Fitting a nanobody to a DUF1617 family protein

A surface that mixes oily side chains with charged ones poses a double problem. A binder must cover the hydrophobic parts, yet any charge it shields from water needs a new polar partner. The target here, a DUF1617 family protein from the Staphylococcus intermedius group, presents such a site, built mostly from helices. All structures and binding outcomes below are computed predictions, not laboratory measurements.

Target sequence: MKLTLKNVEINKVSTFMYKLEQKAKQSRSRTKFMRLLDEKQEEYKEGNDELLSMYAVKDEAGQPKIVDNQYEFENGNLEKYIDERAELDNEEVIINLEDYPKVFETLFEVLDELDIQLKEEDAVTYDRLCEVFRVE

Starting nanobody: QVQLVESGGGMVQPGGSLRLSCAASGFTFSIYAMSWVRRAPGKGPEWVSSIFALGDVKLYADSVKGRFTISRDNAKNTLYLQMNSLKPEDTALYYCAKEKGPGSLTDYDWGQGTQVTVSS

Structure prediction before any mutation:
């Protein structure tokens, strides 16, 4: 089973999965899934670091300069960063569970059997994960 | 259905501070860039500030840099604008805005706005 997420979704999915109470065997499947998410999250961060390196004003060491906890942009580079960052955020990534069918099955059951009251934010993440895992 | 509800506006003297809040529902807040836009009396909309989905990059109009701070709490689906050193020129109806599509901070869904009035 291949699962599709947007880059910008990875952090919220990872946070949701980390908070779930699970039995010991389910925890191994969650841990494997979260490691796969971490790999994609690192690639996403690297993509944004590249955009900042391309478009942000640099300090004397050649690194993106931060003033008052914000980056600076000049000469139309702000618009370019905005456009490319939006494309990066919405880029789809594949979490490939084809070699881990037990991980998929276990997490499918966790989501399908989940019987807790969810706050608005967690309810939306749960609905998204049910869609991604094809829980009906 | 996207819902954006602004609050925290009011009357304040020049040099004062206000903190605006925007409660969001009906969409996955944590994956969208969010903005504050204001409309002064007799003027069109003016972009104030934006924050990317993860809160890692924040952008400000030159007129508010150093005075305003945008932030978000993705766990509470809430956007904030801390406004310090307020000036009469900051008097406006302030809107919380959600981008409508990828790569566009100029194409928004809007709330109803909250009024900020700065006068002596």
């Amino acid at each position: 089973m291949k699962l599709t997420l947007k880059n910008v979704e990875i952090n919220k999915v990872s946070t949701f999965m980390y908070k779930l109470e699970q039995k010991a065997k389910q925890s191994r499947s969650r841990t494997k899934f979260m490691r796969l998410l971490d790999e994609k999250q690192e690639e996403y961060k690297e993509g944004n670091d590249e955009l900042l390196s391309m478009y942000a004003v640099k300090d004397e060491a050649g690194q993106p300069k931060i003033v008052d906890n914000q980056y600076e942009f000049e000469n139309g580079n702000l618009e370019k960063y905005i456009d490319e960052r939006a494309e990066l955020d919405n880029e789809e990534v594949i979490i490939n569970l084809e070699d881990y069918p037990k991980v998929f099955e276990t997490l499918f059951e966790v989501l399908d059997e989940l019987d807790i009251q969810l706050k608005e934010e967690d309810a939306v993440t749960y609905d998204r994960l049910c869609e991604v895992f094809r829980v009906e | 259905q996207v819902q954006l509800v602004e609050s925290g506006g009011g009357m304040v003297q020049p040099g004062g501070s206000l903190r605006l809040s925007c409660a969001a529902s009906g969409f996955t807040f944590s994956i969208y860039a969010m903005s504050w836009v204001r409309r002064a009396p007799g003027k069109g909309p003016e972009w104030v500030s934006s924050i990317f989905a993860l809160g890692d990059v924040k952008l400000y109009a030159d007129s508010v840099k150093g005075r305003f701070t945008i932030s978000r709490d993705n766990a509470k689906n809430t956007l904030y604008l801390q406004m310090n050193s307020l000036k009469p020129e900051d008097t406006a109806l302030y809107y919380c805005a959600k981008e409508k599509g990828p790569g566009s901070l100029t194409d928004y869904d809007w709330g109803q706005g909250t009024q900020v009035t700065v006068s002596s």

Residues are numbered sequentially along each chain, not by an antibody scheme. In the starting model, the binder's second variable loop, CDR2, lies against target residues that include Phe73, Leu78, Tyr81, Ile82 and Arg85. CDR1 meets the target's Val8, Glu9 and Val124, and CDR3 reaches its Ile82 and Asn90. Every change is in the binder, and each variant is made from and compared with the best design so far, the incumbent.

The first variant is Asp56Asn + Leu59Ile, in CDR2. Asp56 forms a salt bridge with target Arg85 and a hydrogen bond with Asn48, while Leu59 rests on the target's Phe73, Leu78 and Ile82. The variant is a far poorer predicted binder. It cannot be placed reliably on the target. Losing the charge opposite Arg85 is a plausible cause, but this pair alone cannot assign blame.

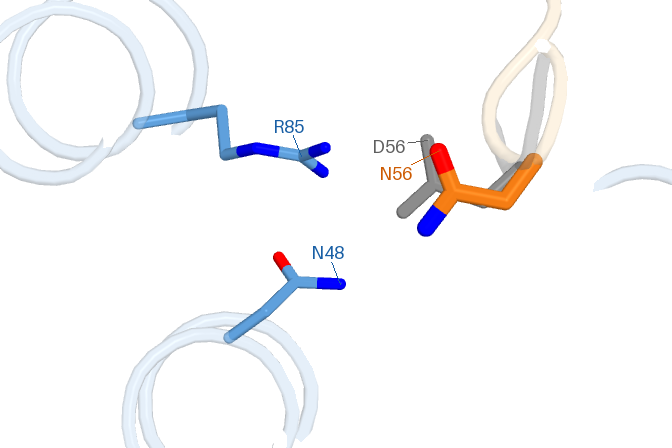
Asp56Asn laid onto the earlier pose, with the old side chain gray, the new one orange and target Asn48 and Arg85 blue. Dashes in these pictures mark polar contacts in a single prediction; the text follows the consensus of the predictions, so the two can differ.

Val57Leu lengthens a CDR2 side chain that lies against target Tyr71 and Tyr81. The change is predicted to impair binding. No dependable pose emerges, so it is only a guess that the space by these rings suits the shorter valine.

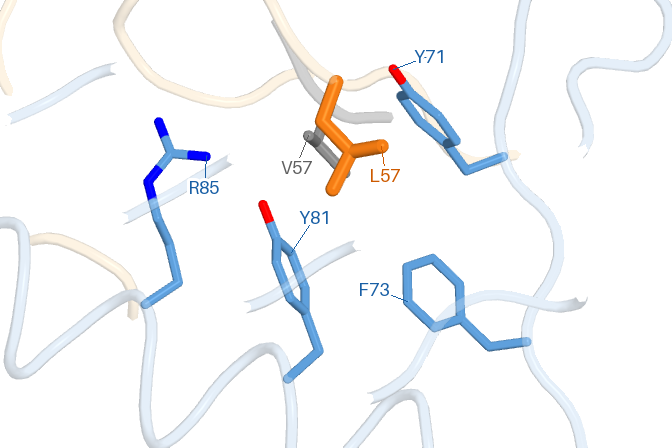
Val57Leu with target Tyr71, Phe73, Tyr81 and Arg85.

Leu54Trp + Val57Ile enlarges that same valine and also Leu54, which touches target Tyr44. This variant ranks far lower. Its placement is again uncertain. The added bulk may crowd CDR2, though the two changes cannot be separated.

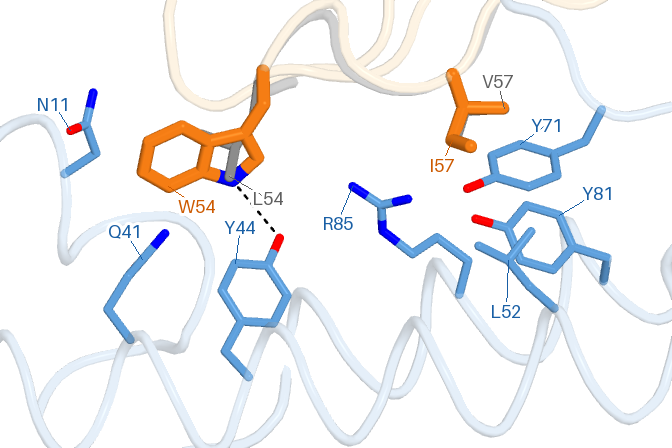
Leu54Trp + Val57Ile with target residues including Tyr44, Tyr71 and Tyr81.

Phe52Tyr adds a hydroxyl to a CDR2 ring that sits against target Tyr81, Ile82 and Arg85. The result is a far better predicted binder and becomes the incumbent. Tyr52 keeps Tyr81 and Arg85 as partners. Among other shifts, binder Leu54 reaches target Asn11, and binder Pro102 moves from target Asn90 to Ile82. A polar tip may suit a ring beside charged Arg85, but no hydrogen bond from the hydroxyl is evident to explain so large a gain.

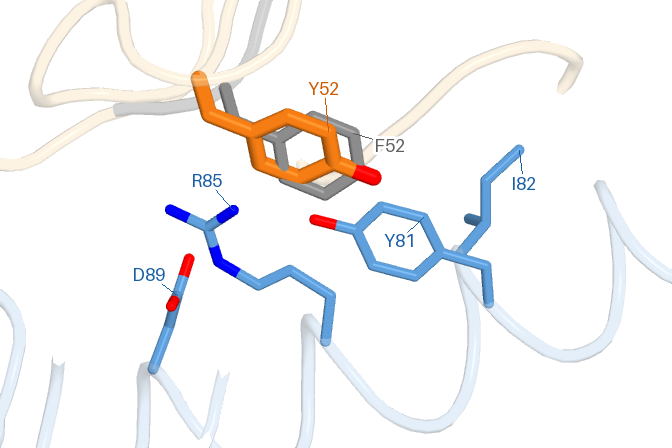
Phe52Tyr with target Tyr81, Ile82, Arg85 and Asp89.

Thr28Ser + Pro102Val alters two loops. In the incumbent, Thr28 of CDR1 leans on target Lys12, and Pro102 of CDR3 on target Ile82. The pair is predicted to improve binding and is carried forward with Tyr52. Ser28 now hydrogen-bonds to Lys12. Val102 contacts target Val8, Asp89 and Asn90, and its backbone hydrogen-bonds to Asn90. The binder's Ser30 and Phe29 backbone also gain hydrogen bonds to target Glu121, and its Ile31 reaches Lys12. Removing a methyl group and releasing proline's ring may let both loops settle, but neither change can claim the credit alone.

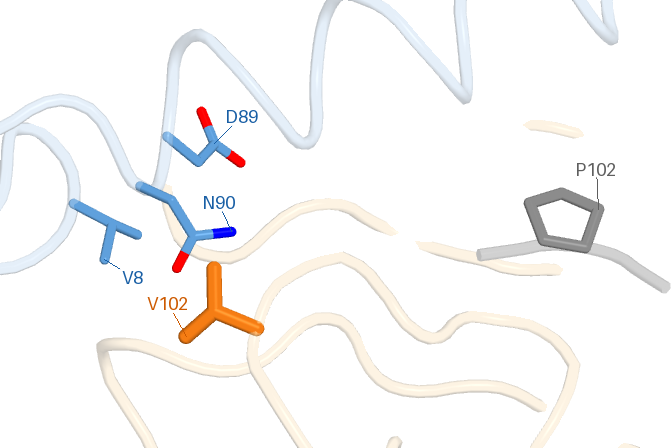
Pro102Val with target Val8, Asp89 and Asn90, the old binder laid onto the new pose.

Ile31Asp puts a charge into CDR1, where isoleucine touches target Val8, Glu9 and Lys12. The variant is expected to be a weaker binder. Asp31 makes a salt bridge with Lys12, but gives up Val8 and sits close to the negative Glu9. Repulsion and lost packing probably outweigh the new ion pair.

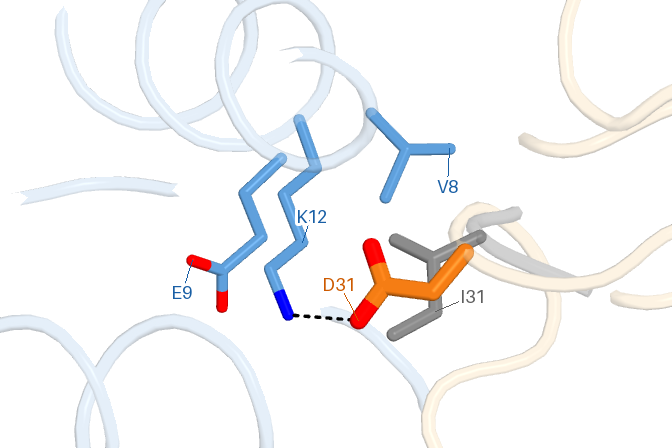
Ile31Asp with target Val8, Glu9 and Lys12.

Ser30Tyr replaces the small CDR1 residue that hydrogen-bonds to target Glu121. It is inferior by the score. The ring lies on target Lys12, but both hydrogen bonds to Glu121 disappear, and binder Ser28 and Ile31 lose their hold on Lys12. One large side chain seems to displace a network of small interactions.

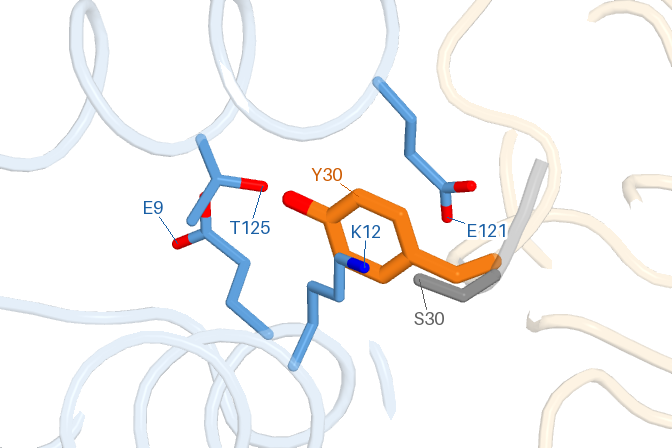
Ser30Tyr with target Glu9, Lys12, Glu121 and Thr125.

Tyr52Trp enlarges the ring that rests on target Tyr81 and Arg85. This variant ranks lower. Trp52 keeps both partners and adds Ile82, yet binder Val102 leaves target Asp89, and the backbone of binder Gly26 loses a hydrogen bond to target Glu120. The wider ring may nudge the other loops out of place.

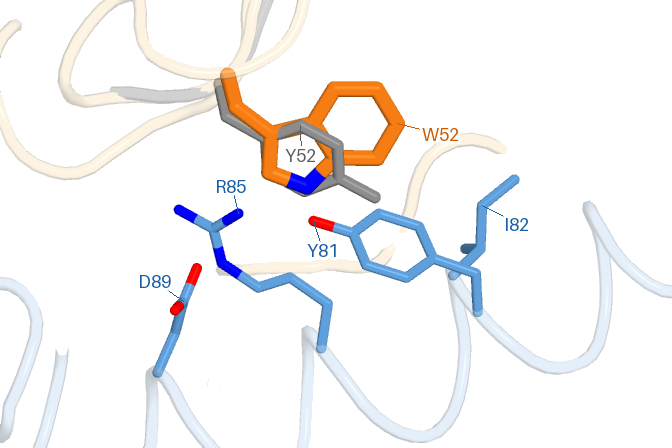
Tyr52Trp with target Tyr81, Ile82, Arg85 and Asp89.

Ile31Leu moves the branch point of the side chain that spans target Val8, Glu9 and Lys12. A poorer predicted binder results. Leu31 retains only Glu9. Since the two residues are isomers, shape appears to matter here as well as hydrophobicity.

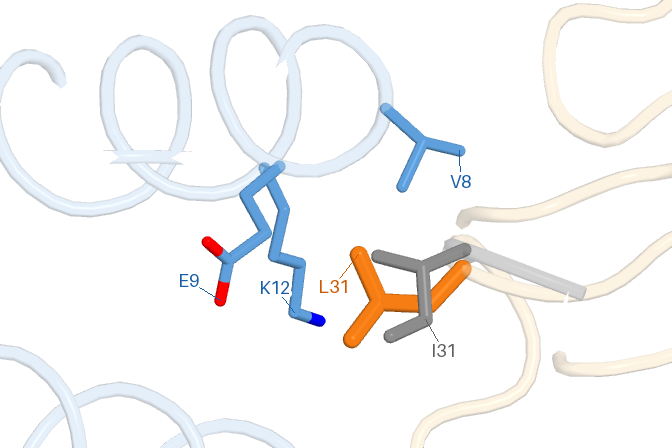
Ile31Leu with target Val8, Glu9 and Lys12.

Leu59Thr puts a shorter, polar residue where leucine covers target Phe73, Leu78 and Ile82. The change is predicted to impair binding severely. Thr59 only grazes Phe73 and Leu78. It probably leaves the hydrophobic patch underfilled, and those side chains offer its hydroxyl no good partner.

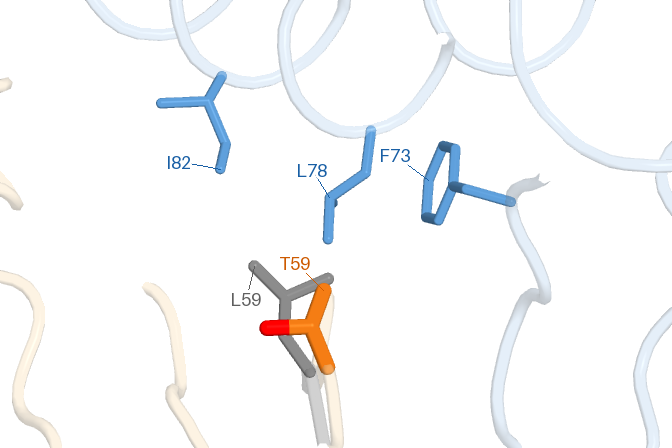
Leu59Thr with target Phe73, Leu78 and Ile82.

Phe29Gly removes the ring from a CDR1 residue whose backbone hydrogen-bonds to target Glu121. The variant is inferior by the score. That bond survives, and CDR2 even gains contacts, including a salt bridge from binder Lys58 to target Asp68. However, binder Leu54 and Val102 lose target Tyr44 and Asp89, respectively. Phenylalanine at this position commonly anchors CDR1 to the nanobody's core, so glycine may loosen the loop.

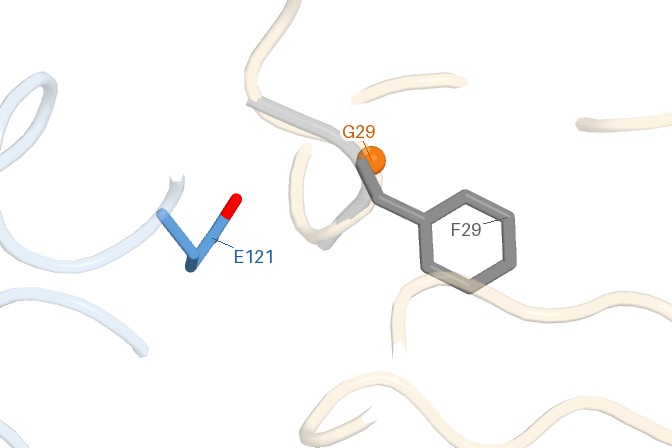
Phe29Gly with target Glu121.

Tyr52Leu exchanges the ring against target Tyr81 and Arg85 for an aliphatic branch. This is expected to be a much weaker binder. Leu52 keeps only Arg85, while binder Leu54 loses target Asn11 and binder Val102 loses target Val8 and Asp89. Leucine likely lacks the reach and flat face needed to engage Tyr81 as well.

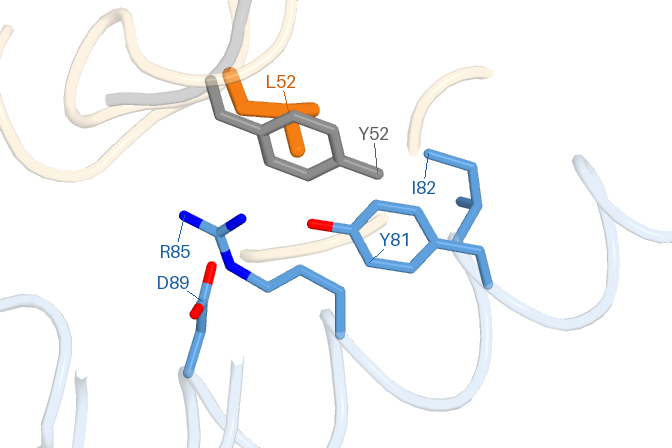
Tyr52Leu with target Tyr81, Ile82, Arg85 and Asp89.

Leu59Ile + Val102Thr reshapes the residue on target Phe73, Leu78 and Ile82, and gives a hydroxyl to the one on target Val8, Asp89 and Asn90. The variant ranks about level with the incumbent, which stays. Ile59 holds Phe73 and Leu78, while Thr102 merely brushes target Ala86 and Asn90. New CDR2 contacts with target Leu52, Asp68 and Asn69 may compensate, or Val102's contacts may be worth less than they appear.

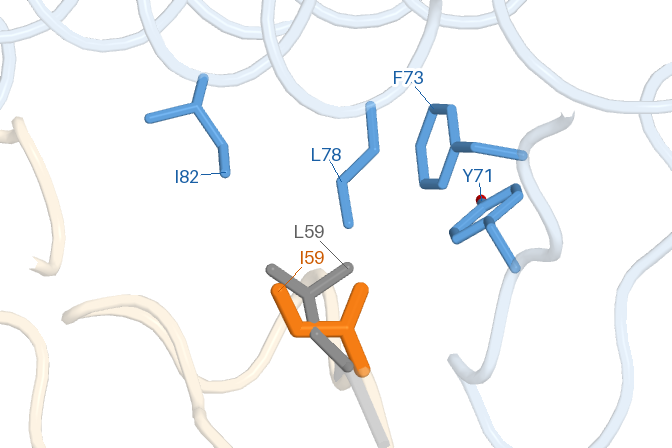
Leu59Ile in the double variant, with target Tyr71, Phe73, Leu78 and Ile82.

Leu59Ile now comes alone, at the same hydrophobic patch. Predicted binding is essentially unchanged, and leucine is retained. Ile59 again touches target Phe73 and Leu78 without Ile82, so covering those two seems sufficient. By comparison, Val102Thr appears roughly neutral too. The result also points to Asp56Asn as the costly change in the first variant, although that was made in a different background.

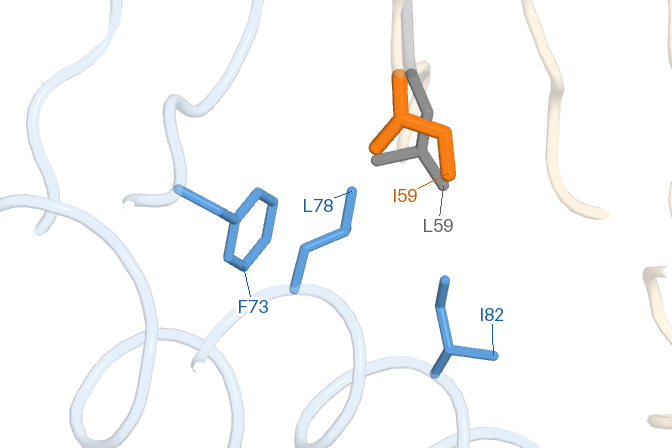
Leu59Ile alone, with target Phe73, Leu78 and Ile82.

Tyr52Phe takes the hydroxyl back off the ring beside target Tyr81 and Arg85. The variant is far inferior by the score. Phe52 touches the same two residues, but binder Gly26, Leu54 and Val102 lose target Glu120, Asn11 and Val8, respectively. The ring's own contacts do not explain the drop. A preference for an aromatic ring bearing a polar group would fit the series, including the milder penalty for tryptophan.

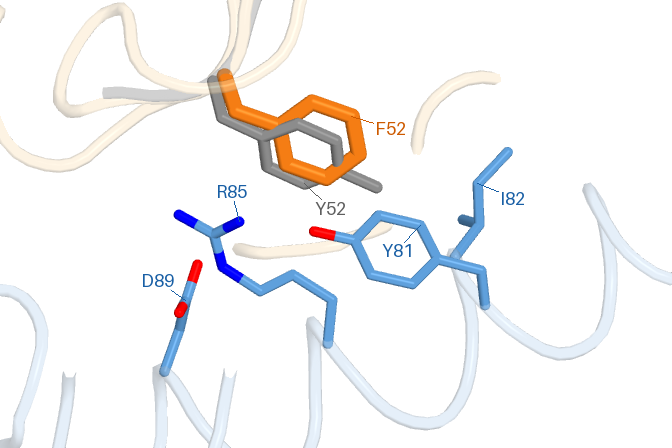
Tyr52Phe with target Tyr81, Ile82, Arg85 and Asp89.

Gly103Tyr adds a ring to CDR3 where glycine makes only glancing contact with target Ala86. It is a far poorer predicted binder. Tyr103 finds no lasting partner, and its neighbour Val102 comes away from target Val8 and Asp89. The loop may need glycine's small size or its unusual backbone angles.

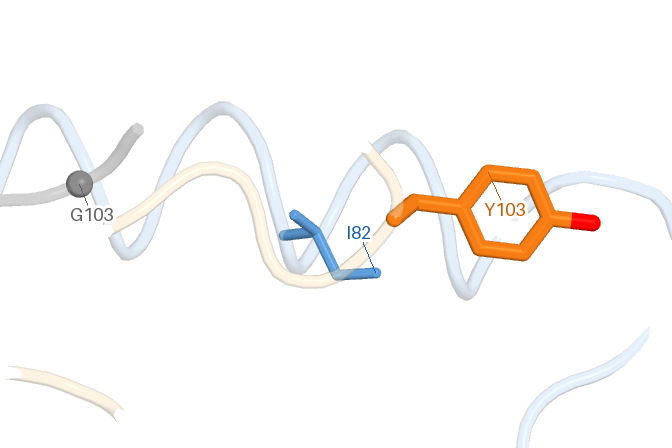
Gly103Tyr with target Ile82, the old binder laid onto the new pose.

Gly103Trp + Leu105Asp replaces that glycine along with Leu105, which in the incumbent lies against target Ile82. The pair ranks far lower. Trp103 and Val102 now touch Ile82, Asp105 has no stable contact, and Val102 loses its packing with target Val8 and Asp89 and its hydrogen bond to Asn90. Bulk at 103 may again distort the loop, and a carboxylate is a poor match for isoleucine, but their shares are unknown.

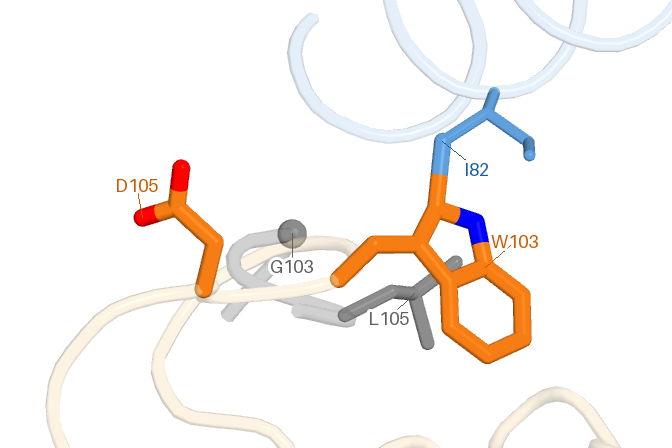
Gly103Trp + Leu105Asp with target Ile82, the old binder laid onto the new pose.

Ser28Thr + Tyr52Leu changes both the serine bonded to target Lys12 and the ring on target Tyr81 and Arg85. A much weaker binder is expected. Thr28 touches Lys12 without the hydrogen bond, CDR1 loses its bonds to target Glu121, and Leu52 meets target Ile82 and Arg85 but misses Tyr81. Serine may help organize CDR1, yet Tyr52Leu already carries a large penalty alone, so the cost of threonine remains unresolved.

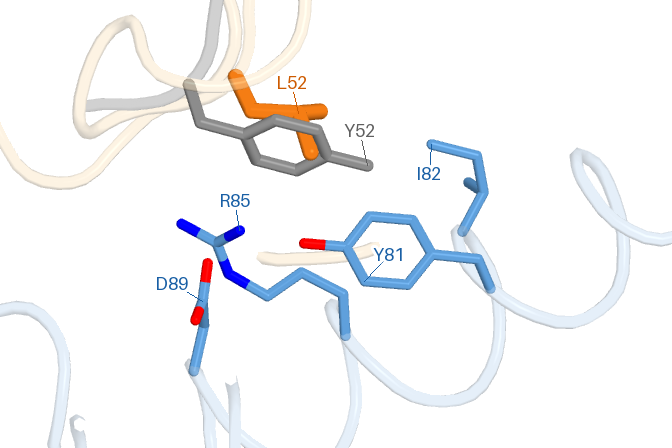
Tyr52Leu in the double variant, with target Tyr81, Ile82, Arg85 and Asp89.

The best design overall is Thr28Ser + Phe52Tyr + Pro102Val. It is a far better predicted binder than the starting nanobody, and its interface is modelled with confidence.

Final sequence: QVQLVESGGGMVQPGGSLRLSCAASGFSFSIYAMSWVRRAPGKGPEWVSSIYALGDVKLYADSVKGRFTISRDNAKNTLYLQMNSLKPEDTALYYCAKEKGVGSLTDYDWGQGTQVTVSS

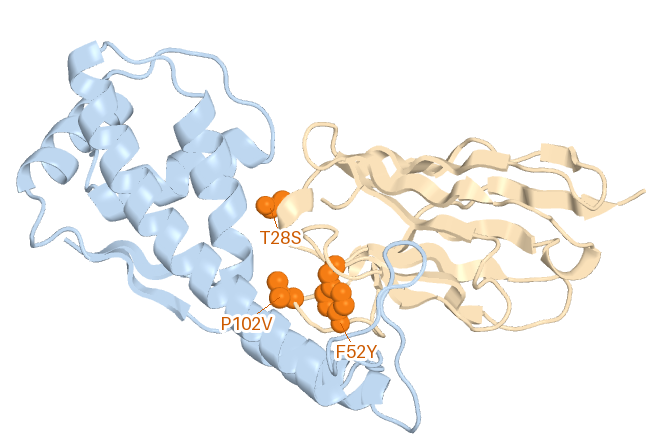
The whole final complex, with the target pale blue, the binder pale orange and the side chains of binder Ser28, Tyr52 and Val102 as orange spheres.

For this target, the predictions favor a binder anchored by CDR2. The clearest preference is tyrosine at 52, against target Tyr81 and Arg85. Position 59 calls for leucine or isoleucine over target Phe73 and Leu78, and position 56 probably needs its negative charge opposite Arg85. Binder Leu54 and Val57 meet target tyrosines, and no variant gives a reason to enlarge them.

In CDR1, the predictions favor small polar residues at 28 and 30, facing target Lys12 and Glu121, with firmer evidence for 30. They also favor phenylalanine at 29 and the particular shape of isoleucine at 31. In CDR3, they accept valine or threonine at 102 and prefer glycine at 103, while the case for leucine at 105 is less certain. The changes to avoid are rings at 30 or 103, an acid beside target Glu9, a short polar residue on the hydrophobic patch, and phenylalanine, leucine or tryptophan at 52.